Scientist: The target is a PemK/MazF family toxin from a type II toxin-antitoxin system of Alcaligenaceae: MSGRGSLVTVAFQGDLGKPRPALIIQSDLLAEMQSVIVCPITSDIRDTAFRVTIEPNPANGLQSLSQVMVDKIATLSRSKIGKTIGQLDSERMRAVERTLLWVVGIA

The starting binder is an antibody Fv: VH: EVQLVQSGAEVKKPGSSVKVSCKASGYNFTSSLIHWVRQAPGQGLEWIGEILAEIGQAKYNQKFKDRATLTVDKSTSTAYMELSSLRSEDTAVYYCARSRLGDPYAKFDVWGQGTLVTVSS VL: DIQMTQSPSSVSASVGDRVTITCKASQSISDYTAWYQQKPGKSPKLLIYKANTLQSGVPSRFSDSGSGTDFTLTISSLQPEDFATYFCQQDLLLVFTFGGGTKVEIK

The two are predicted to dock like this:
């Protein structure tokens, strides 16, 4: 089972659109839940405080310069999760976590 | 080139307020954090607070929460720190510094030149 | 708040000497530290963030080590331009604190 820090493909609702990458940010303590908390990943780069830029590498499995959209955090059914494509390194995870504190009002 | 340029030195009486400006250039101001740090004469550095320019939301060191107000003007790329109810122990050089929220570490990589605020009766 | 206790408060050394400055955190901060140099009348300058990551333009004679609660800045061969006050900083999420500073004086 993919855990926190995994990059996975996510199926859009129904047959619309192609799968897109997302970052699992859900605690591994919640691994038995039927839902998973993710942040979508996009290659449509924008300069905003609520996105974390990721350079592609073999470990993360991304194909191009991408951004984690932390302000678009969402809960999905596990049935929407497709393949694991890689893992995010600890430094990029720290950046996502710092950004999330601001997005959810803790920082 | 990335720069933070602060307003000039101020002399204030106890009980008054001061507002220090910090104008940013050479980068996207709205996607950054601006920190305020002060240094009393012969003393170390003391973090006052931070503001996220994109949304104008500030977080304060608890010591300053009741007296400090951080704001931004995105149209002029300028951050402001206002400190009220001034006392002689507020005499210090006040610095602004930036960090980037999307970085893994909150490093203060660019600093303003500092603004001396002198509080005397 | 996390307290950062820095020692020594000052040190006198000759050009070419190895200088070591220590910083202790009141609780574990992992490797979320930074070191700053401040010359008289100037604003602080970032030297090092996270162990072994030098800020651009910083000479290789500066290094740091440590994790958890104990951190060390080392200047391997002191130069005349290294006369300054040095500060450690913790950047563990939410609140920032600085050490009290170490003044390095050249004999």
């Amino acid at each position: 089972m993919s855990g926190r820090g995994s990059l996975v493909t996510v199926a859009f609702q129904g047959d619309l659109g192609k799968p897109r990458p997302a970052l699992i940010i859900q605690s591994d303590l919640l691994a038995e839940m039927q839902s998973v908390i993710v942040c979508p990943i996009t290659s449509d780069i924008r300069d905003t405080a609520f996105r974390v830029t990721i350079e592609p590498n073999p470990a993360n499995g991304l194909q191009s310069l991408s951004q984690v959209m932390v302000d678009k955090i969402a809960t999905l059914s596990r049935s929407k999760i497709g393949k694991t494509i890689g893992q995010l390194d600890s430094e990029r995870m720290r950046a996502v976590e710092r950004t999330l504190l601001w997005v959810v009002g803790i920082a | 080139e990335v720069q933070l340029v602060q307003s000039g030195a101020e002399v204030k009486k106890p009980g008054s307020s001061v507002k220090v400006s910090c104008k940013a250039s050479g980068y996207n101001f709205t996607s950054s954090l601006i920190h305020w740090v002060r240094q009393a004469p012969g003393q170390g550095l003391e973090w006052i607070g931070e503001i996220l320019a994109e949304i104008g939301q500030a977080k304060y060191n608890q010591k300053f929460k009741d007296r400090a107000t951080l704001t931004v003007d995105k149209s002029t790329s300028t951050a402001y720190m206002e400190l009220s109810s001034l006392r002689s122990e507020d005499t210090a050089v006040y610095y602004c510094a930036r960090s980037r929220l999307g970085d893994p570490y909150a490093k203060f990589d660019v600093w303003g030149q500092g603004t001396l605020v002198t509080v005397s009766s | 708040d996390i307290q950062m206790t820095q020692s020594p408060s000052s040190v006198s050394a000759s050009v070419g000497d190895r200088v070591t400055i220590t910083c202790k955190a009141s609780q574990s901060i992992s490797d979320y530290t930074a070191w700053y140099q401040q010359k008289p009348g100037k604003s602080p300058k970032l030297l090092i963030y996270k162990a072994n990551t030098l800020q651009s333009g910083v000479p290789s004679r500066f290094s740091d080590s440590g994790s958890g609660t104990d951190f060390t800045l080392t200047i391997s061969s002191l130069q005349p331009e290294d006369f300054a006050t040095y500060f450690c900083q913790q950047d563990l999420l939410l609140v920032f604190t600085f050490g009290g500073g170490t003044k390095v004086e050249i004999k």

Where do they meet?

Colleague: At a target loop, Asp47 to Phe50, a helical stretch carrying Glu91, Arg94, Arg98 and Trp102, and the terminal Ala107. Binder residues take H: for heavy and L: for light, numbered sequentially along each chain; unprefixed residues are the target's. All structures and outcomes here are computed predictions, with no experimental test behind them.

Scientist: What happens with H:Ser31 to Arg in CDR-H1, together with H:Pro104 to Tyr in CDR-H3?

Colleague: The pair is expected to hurt relative to the start. Arginine trades serine's hydrogen bond to Asp47 for a salt bridge, and tyrosine keeps proline's contact with Glu91 while bonding to Arg92. However, the H:Asp103 backbone loses its hydrogen bond to Arg98, and L:Leu94 leaves Ala107. Neither replacement can be blamed alone.

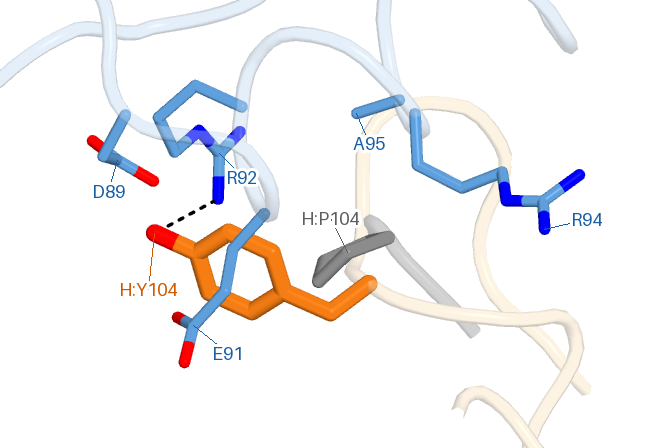
H:Pro104 to Tyr near Glu91, Arg92 and Arg94, with the old side chain gray, the new one orange and target residues blue. Only one of the repeated predictions is pictured each time, with dashes for its possible hydrogen bonds; the text counts only contacts that most of the models share.

Scientist: And H:Gly102 to Asn, in CDR-H3?

Colleague: That is expected to help, and the mutant becomes the current lead. Glycine only grazes the target, whereas asparagine hydrogen-bonds to the backbone of Thr48 and Arg51 and rests against Ala49. Its amide plausibly anchors CDR-H3 to the target's main chain. H:Glu50 also gains a hydrogen bond to Trp102.

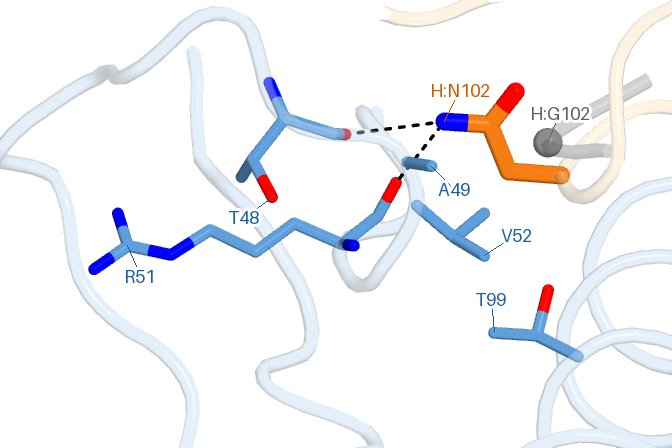
H:Gly102 to Asn beside Thr48, Ala49 and Arg51.

Scientist: What about H:Asn102 to Ser?

Colleague: Serine is expected to hurt, so asparagine stays. The backbone bonds to Thr48 and Arg51 give way to simple contact with Val52. Although serine is polar too, it is probably too short to bridge the same gap.

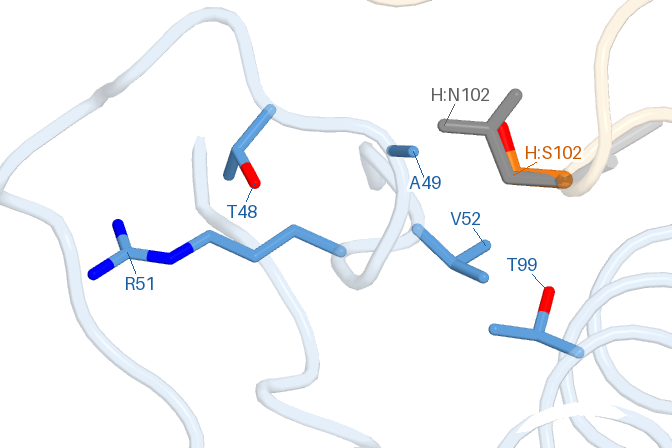
H:Asn102 to Ser with Thr48, Arg51 and Val52.

Scientist: How does H:Lys59 to Asp fare in CDR-H2?

Colleague: It is expected to hurt badly. Lysine lies against Trp102 and Ala107, but the mutant cannot be placed reliably on the target, so its contacts are unknown. A short acid may be unwelcome near the carboxylate that ends the target chain.

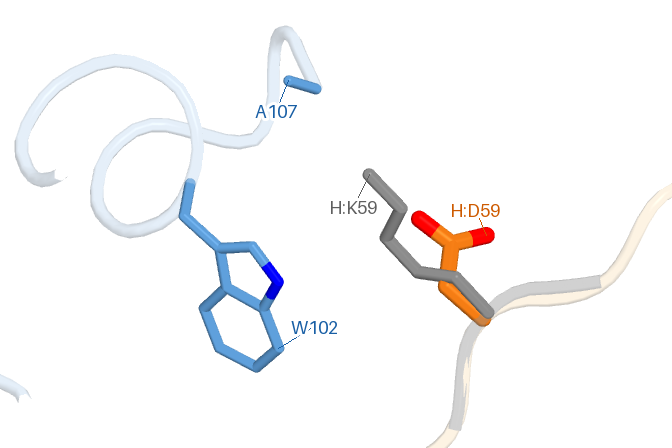
H:Lys59 to Asp, overlaid on the current lead's pose, near Trp102 and Ala107.

Scientist: In the same loop, what of H:Glu54 to Tyr?

Colleague: This mutant is expected to hurt a great deal. Glutamate hydrogen-bonds to Thr48 and the Ala49 backbone; tyrosine retains only the contact with Phe50. H:Ser31 also lets go of Asp47. The target loop seems to suit a carboxylate that accepts hydrogen bonds better than a bulky ring.

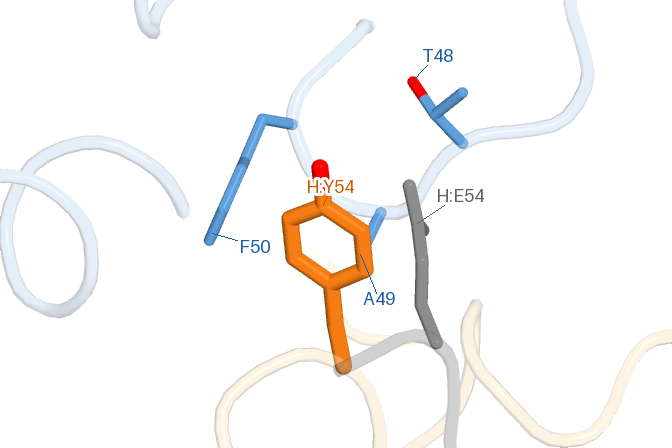
H:Glu54 to Tyr facing Thr48, Ala49 and Phe50.

Scientist: Suppose H:Ser31 to Pro comes with H:Gln57 to Gly, in CDR-H2?

Colleague: Together they are expected to help, and both enter the current lead. Proline still sits against Asp47 and Thr48, without serine's hydrogen bond, while H:57 only brushes Trp102 before and after. The contacts don't explain the gain. Loop shape might, since proline restricts the backbone and glycine frees it, but their effects are not separated.

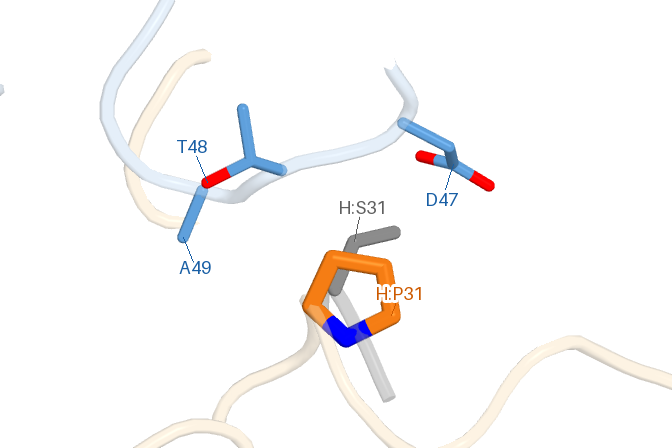
H:Ser31 to Pro alongside Asp47, Thr48 and Ala49.

Scientist: What does H:Lys59 to Ser do?

Colleague: It is expected to hurt. In the current lead, lysine touches Trp102 and Ala107 and hydrogen-bonds to the latter's backbone; serine scarcely reaches Ala107. Taken with the aspartate mutant, this suggests that length and positive charge both suit the position.

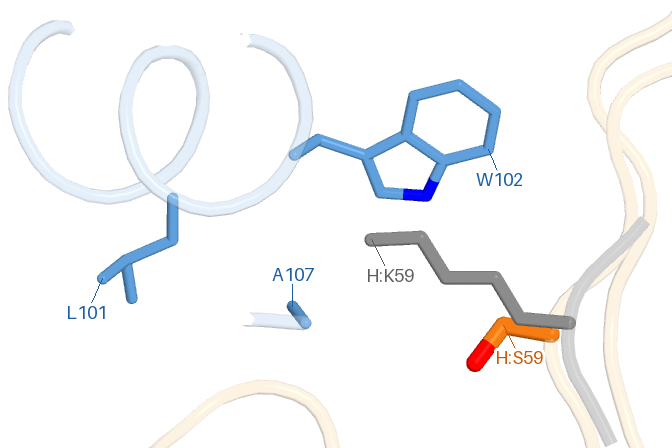
H:Lys59 to Ser near the target's Leu101, Trp102 and Ala107.

Scientist: And L:Thr33 to Leu, in CDR-L1?

Colleague: No real change is expected, so threonine stays. Neither residue has a lasting contact with the target. Elsewhere, Arg98 loses its salt bridge with L:Asp91 and gains a hydrogen bond to the H:Leu101 backbone, shifts that may offset each other.

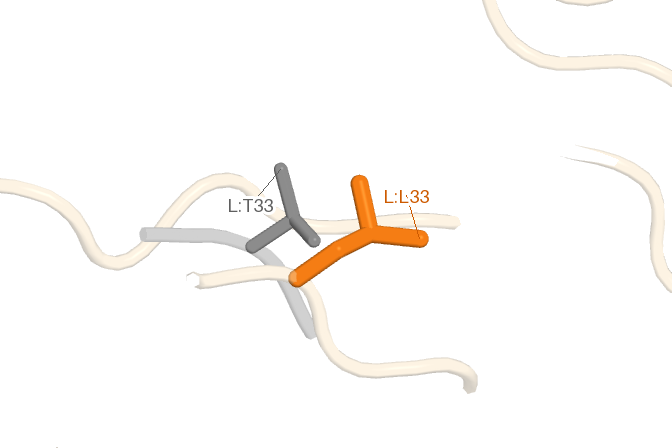
L:Thr33 to Leu, with no target residue close enough to show.

Scientist: How about H:Leu101 to Thr, in CDR-H3?

Colleague: That is expected to be about neutral, and leucine is kept. Leucine nestles among Ala49, Phe50, Thr99 and Trp102. Threonine preserves the Trp102 contact and adds a hydrogen bond to the Ala49 backbone, perhaps making up for the lost hydrophobic packing. H:Glu50 loses its hydrogen bond to Trp102 but still touches it.

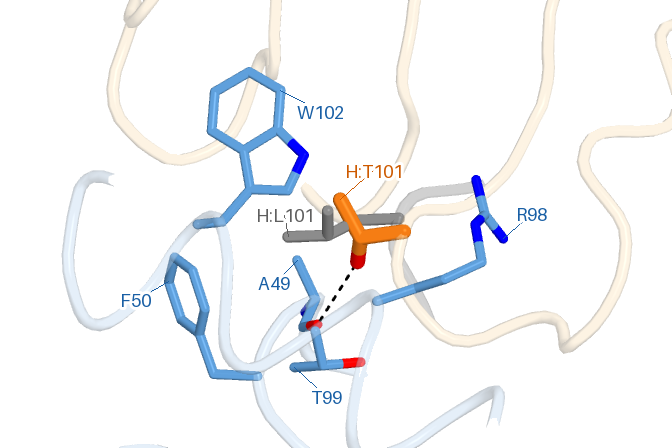
H:Leu101 to Thr among Ala49, Phe50, Thr99 and Trp102.

Scientist: What if H:Asn102 to Ser is paired with L:Leu94 to Val, in CDR-L3?

Colleague: The combination is expected to hurt. Serine again forfeits the bonds to Thr48 and Arg51. Valine keeps Ala107 and forms a backbone-to-backbone hydrogen bond with Ile106, but lacks leucine's contacts with Arg98 and Trp102. Serine's earlier showing makes it a likely contributor; valine's own effect is unclear.

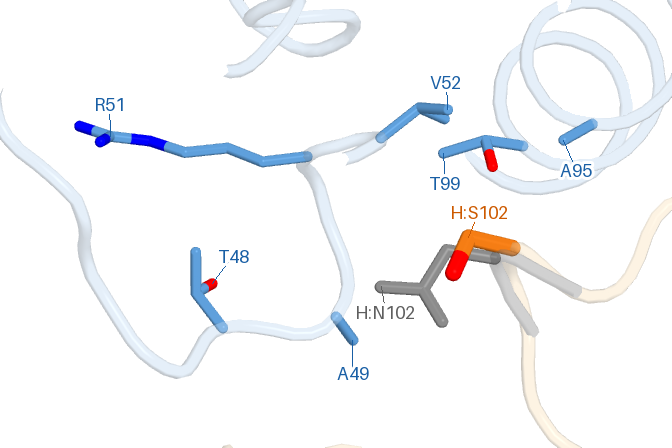
H:Asn102 to Ser amid Thr48, Arg51, Val52, Ala95 and Thr99.

Scientist: What comes of H:Ala106 to Tyr, in CDR-H3?

Colleague: Tyrosine is expected to hurt here. It presses against Arg98, which alanine hardly reaches, but Arg98 then loses its hydrogen bond to the H:Asp103 backbone and its contact with L:Leu94. The ring may crowd an arginine that already has partners.

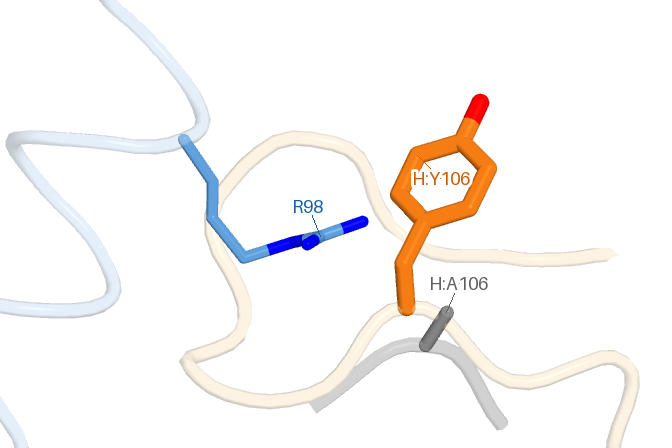
H:Ala106 to Tyr next to Arg98.

Scientist: And H:Arg100 to Tyr in CDR-H3, with L:Tyr32 to Trp in CDR-L1?

Colleague: These are expected to help, and the current lead takes both. Neither residue at H:100 engages the target steadily, and tryptophan only skims Arg94, which L:Tyr32 lies against. Some packing on Ala49 and Arg98 disappears too, so the contacts leave the gain unexplained. Better support within the antibody is possible, from either replacement or both.

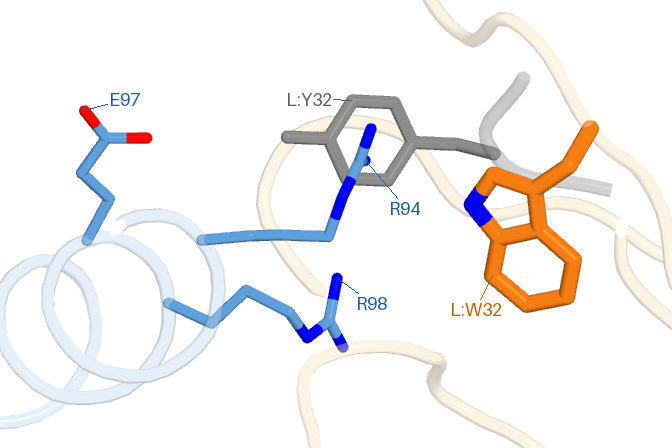
L:Tyr32 to Trp near Arg94, Glu97 and Arg98.

Scientist: What about H:Pro31 to Thr, plus the reversal L:Trp32 to Tyr?

Colleague: This pair is expected to hurt. Threonine touches Asp47 and Thr48 as proline does, and tyrosine regains its packing against Arg94. Contacts with Ala49 and Arg98 return as well. None of that accounts for the decline or shows which replacement causes it.

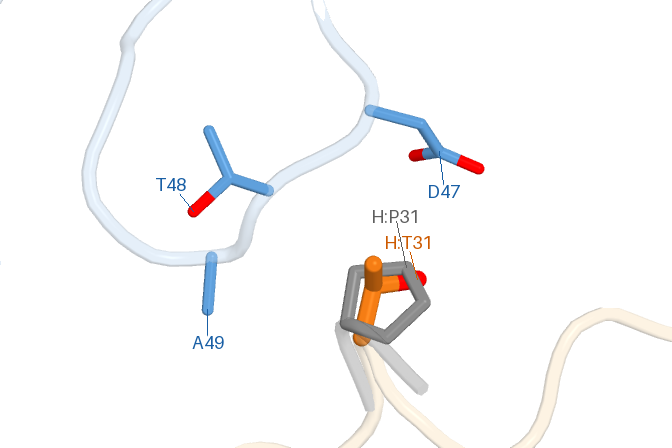
H:Pro31 to Thr beside Asp47, Thr48 and Ala49.

Scientist: Within CDR-H3, how do H:Leu101 to Trp and H:Tyr105 to Asn do together?

Colleague: They are expected to hurt severely. Tryptophan keeps leucine's contact with Trp102 but loses Phe50 and Thr99. Asparagine gives up tyrosine's hydrogen bond to Glu91 and its packing along Glu91 and Arg94. H:Asn102 also loses its bond to Thr48. Contacts with both the target loop and helix suffer, and either replacement could be responsible.

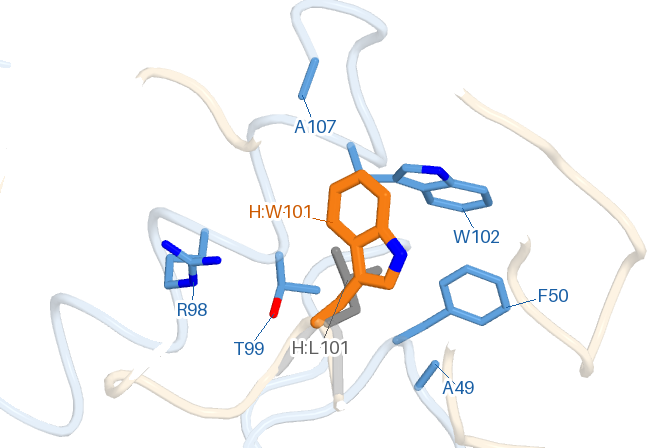
H:Leu101 to Trp with Phe50, Thr99 and Trp102.

Scientist: And H:Leu52 to Ser, in CDR-H2?

Colleague: The replacement is expected to hurt greatly. Leucine spans Ala49, Phe50 and Trp102, whereas serine reaches only Trp102. A small polar side chain probably leaves this hydrophobic patch between loop and helix poorly covered.

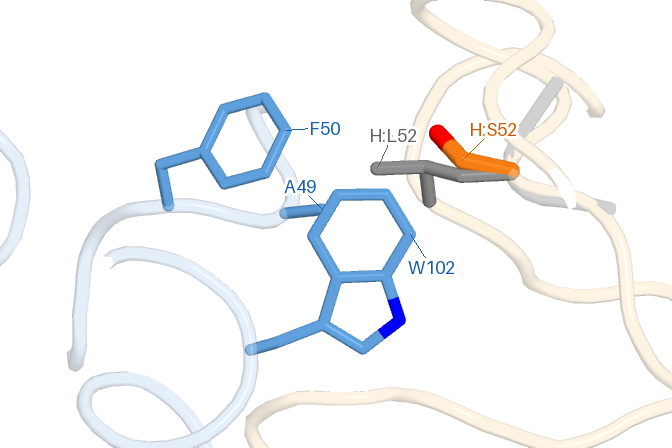
H:Leu52 to Ser facing Ala49, Phe50 and Trp102.

Scientist: What does H:Leu101 to Tyr do?

Colleague: It is expected to hurt sharply. Tyrosine touches and hydrogen-bonds to Trp102, but leucine's contacts with Phe50 and Thr99 vanish, as does the bond from H:Glu50 to Trp102. Threonine tolerates similar losses in an earlier lead, so the likelier problem is a ring too bulky for the space, which also fits the tryptophan mutant.

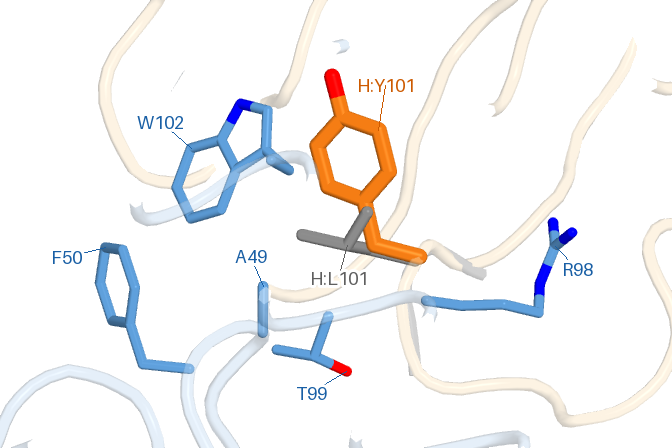
H:Leu101 to Tyr among Phe50, Thr99 and Trp102.

Scientist: Which design comes out best overall?

Colleague: The one carrying H:Ser31 to Pro, H:Gln57 to Gly, H:Arg100 to Tyr, H:Gly102 to Asn and L:Tyr32 to Trp. Together these are expected to help greatly over the start, and the interface is predicted with confidence. Its sequence is: VH: EVQLVQSGAEVKKPGSSVKVSCKASGYNFTPSLIHWVRQAPGQGLEWIGEILAEIGGAKYNQKFKDRATLTVDKSTSTAYMELSSLRSEDTAVYYCARSYLNDPYAKFDVWGQGTLVTVSS VL: DIQMTQSPSSVSASVGDRVTITCKASQSISDWTAWYQQKPGKSPKLLIYKANTLQSGVPSRFSDSGSGTDFTLTISSLQPEDFATYFCQQDLLLVFTFGGGTKVEIK

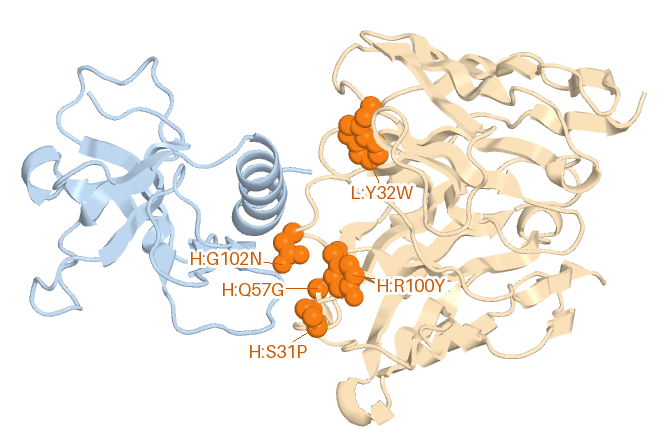
The whole final complex, with the target pale blue, the binder pale orange and side chains that differ from the start as orange spheres.

Scientist: So what does this target want from a binder?

Colleague: The predictions favor medium-sized aliphatic side chains over Phe50 and Trp102, supplied by H:Leu52, H:Ile55 and H:Leu101, though threonine is tolerated at H:101. Along Thr48 to Arg51, they favor polar groups long enough to reach the backbone, as in H:Glu54 and H:Asn102. Near Ala107, they prefer the long, positive H:Lys59, with L:Leu94 also in contact.

On the helix, the modelled charges are complementary: L:Lys50 meets Glu91, L:Asp31 meets Arg94 and L:Asp91 meets Arg98, although no mutant replaces those binder residues. H:Pro104 and H:Tyr105 pack alongside. H:Pro31 with H:Gly57, and H:Tyr100 with L:Trp32, are supported only as pairs.

The predictions argue against aromatic rings at H:54, H:101 and H:106, serine at H:52, H:59 and H:102, and aspartate at H:59. On this surface, a side chain's fit appears to matter more than simply adding contacts.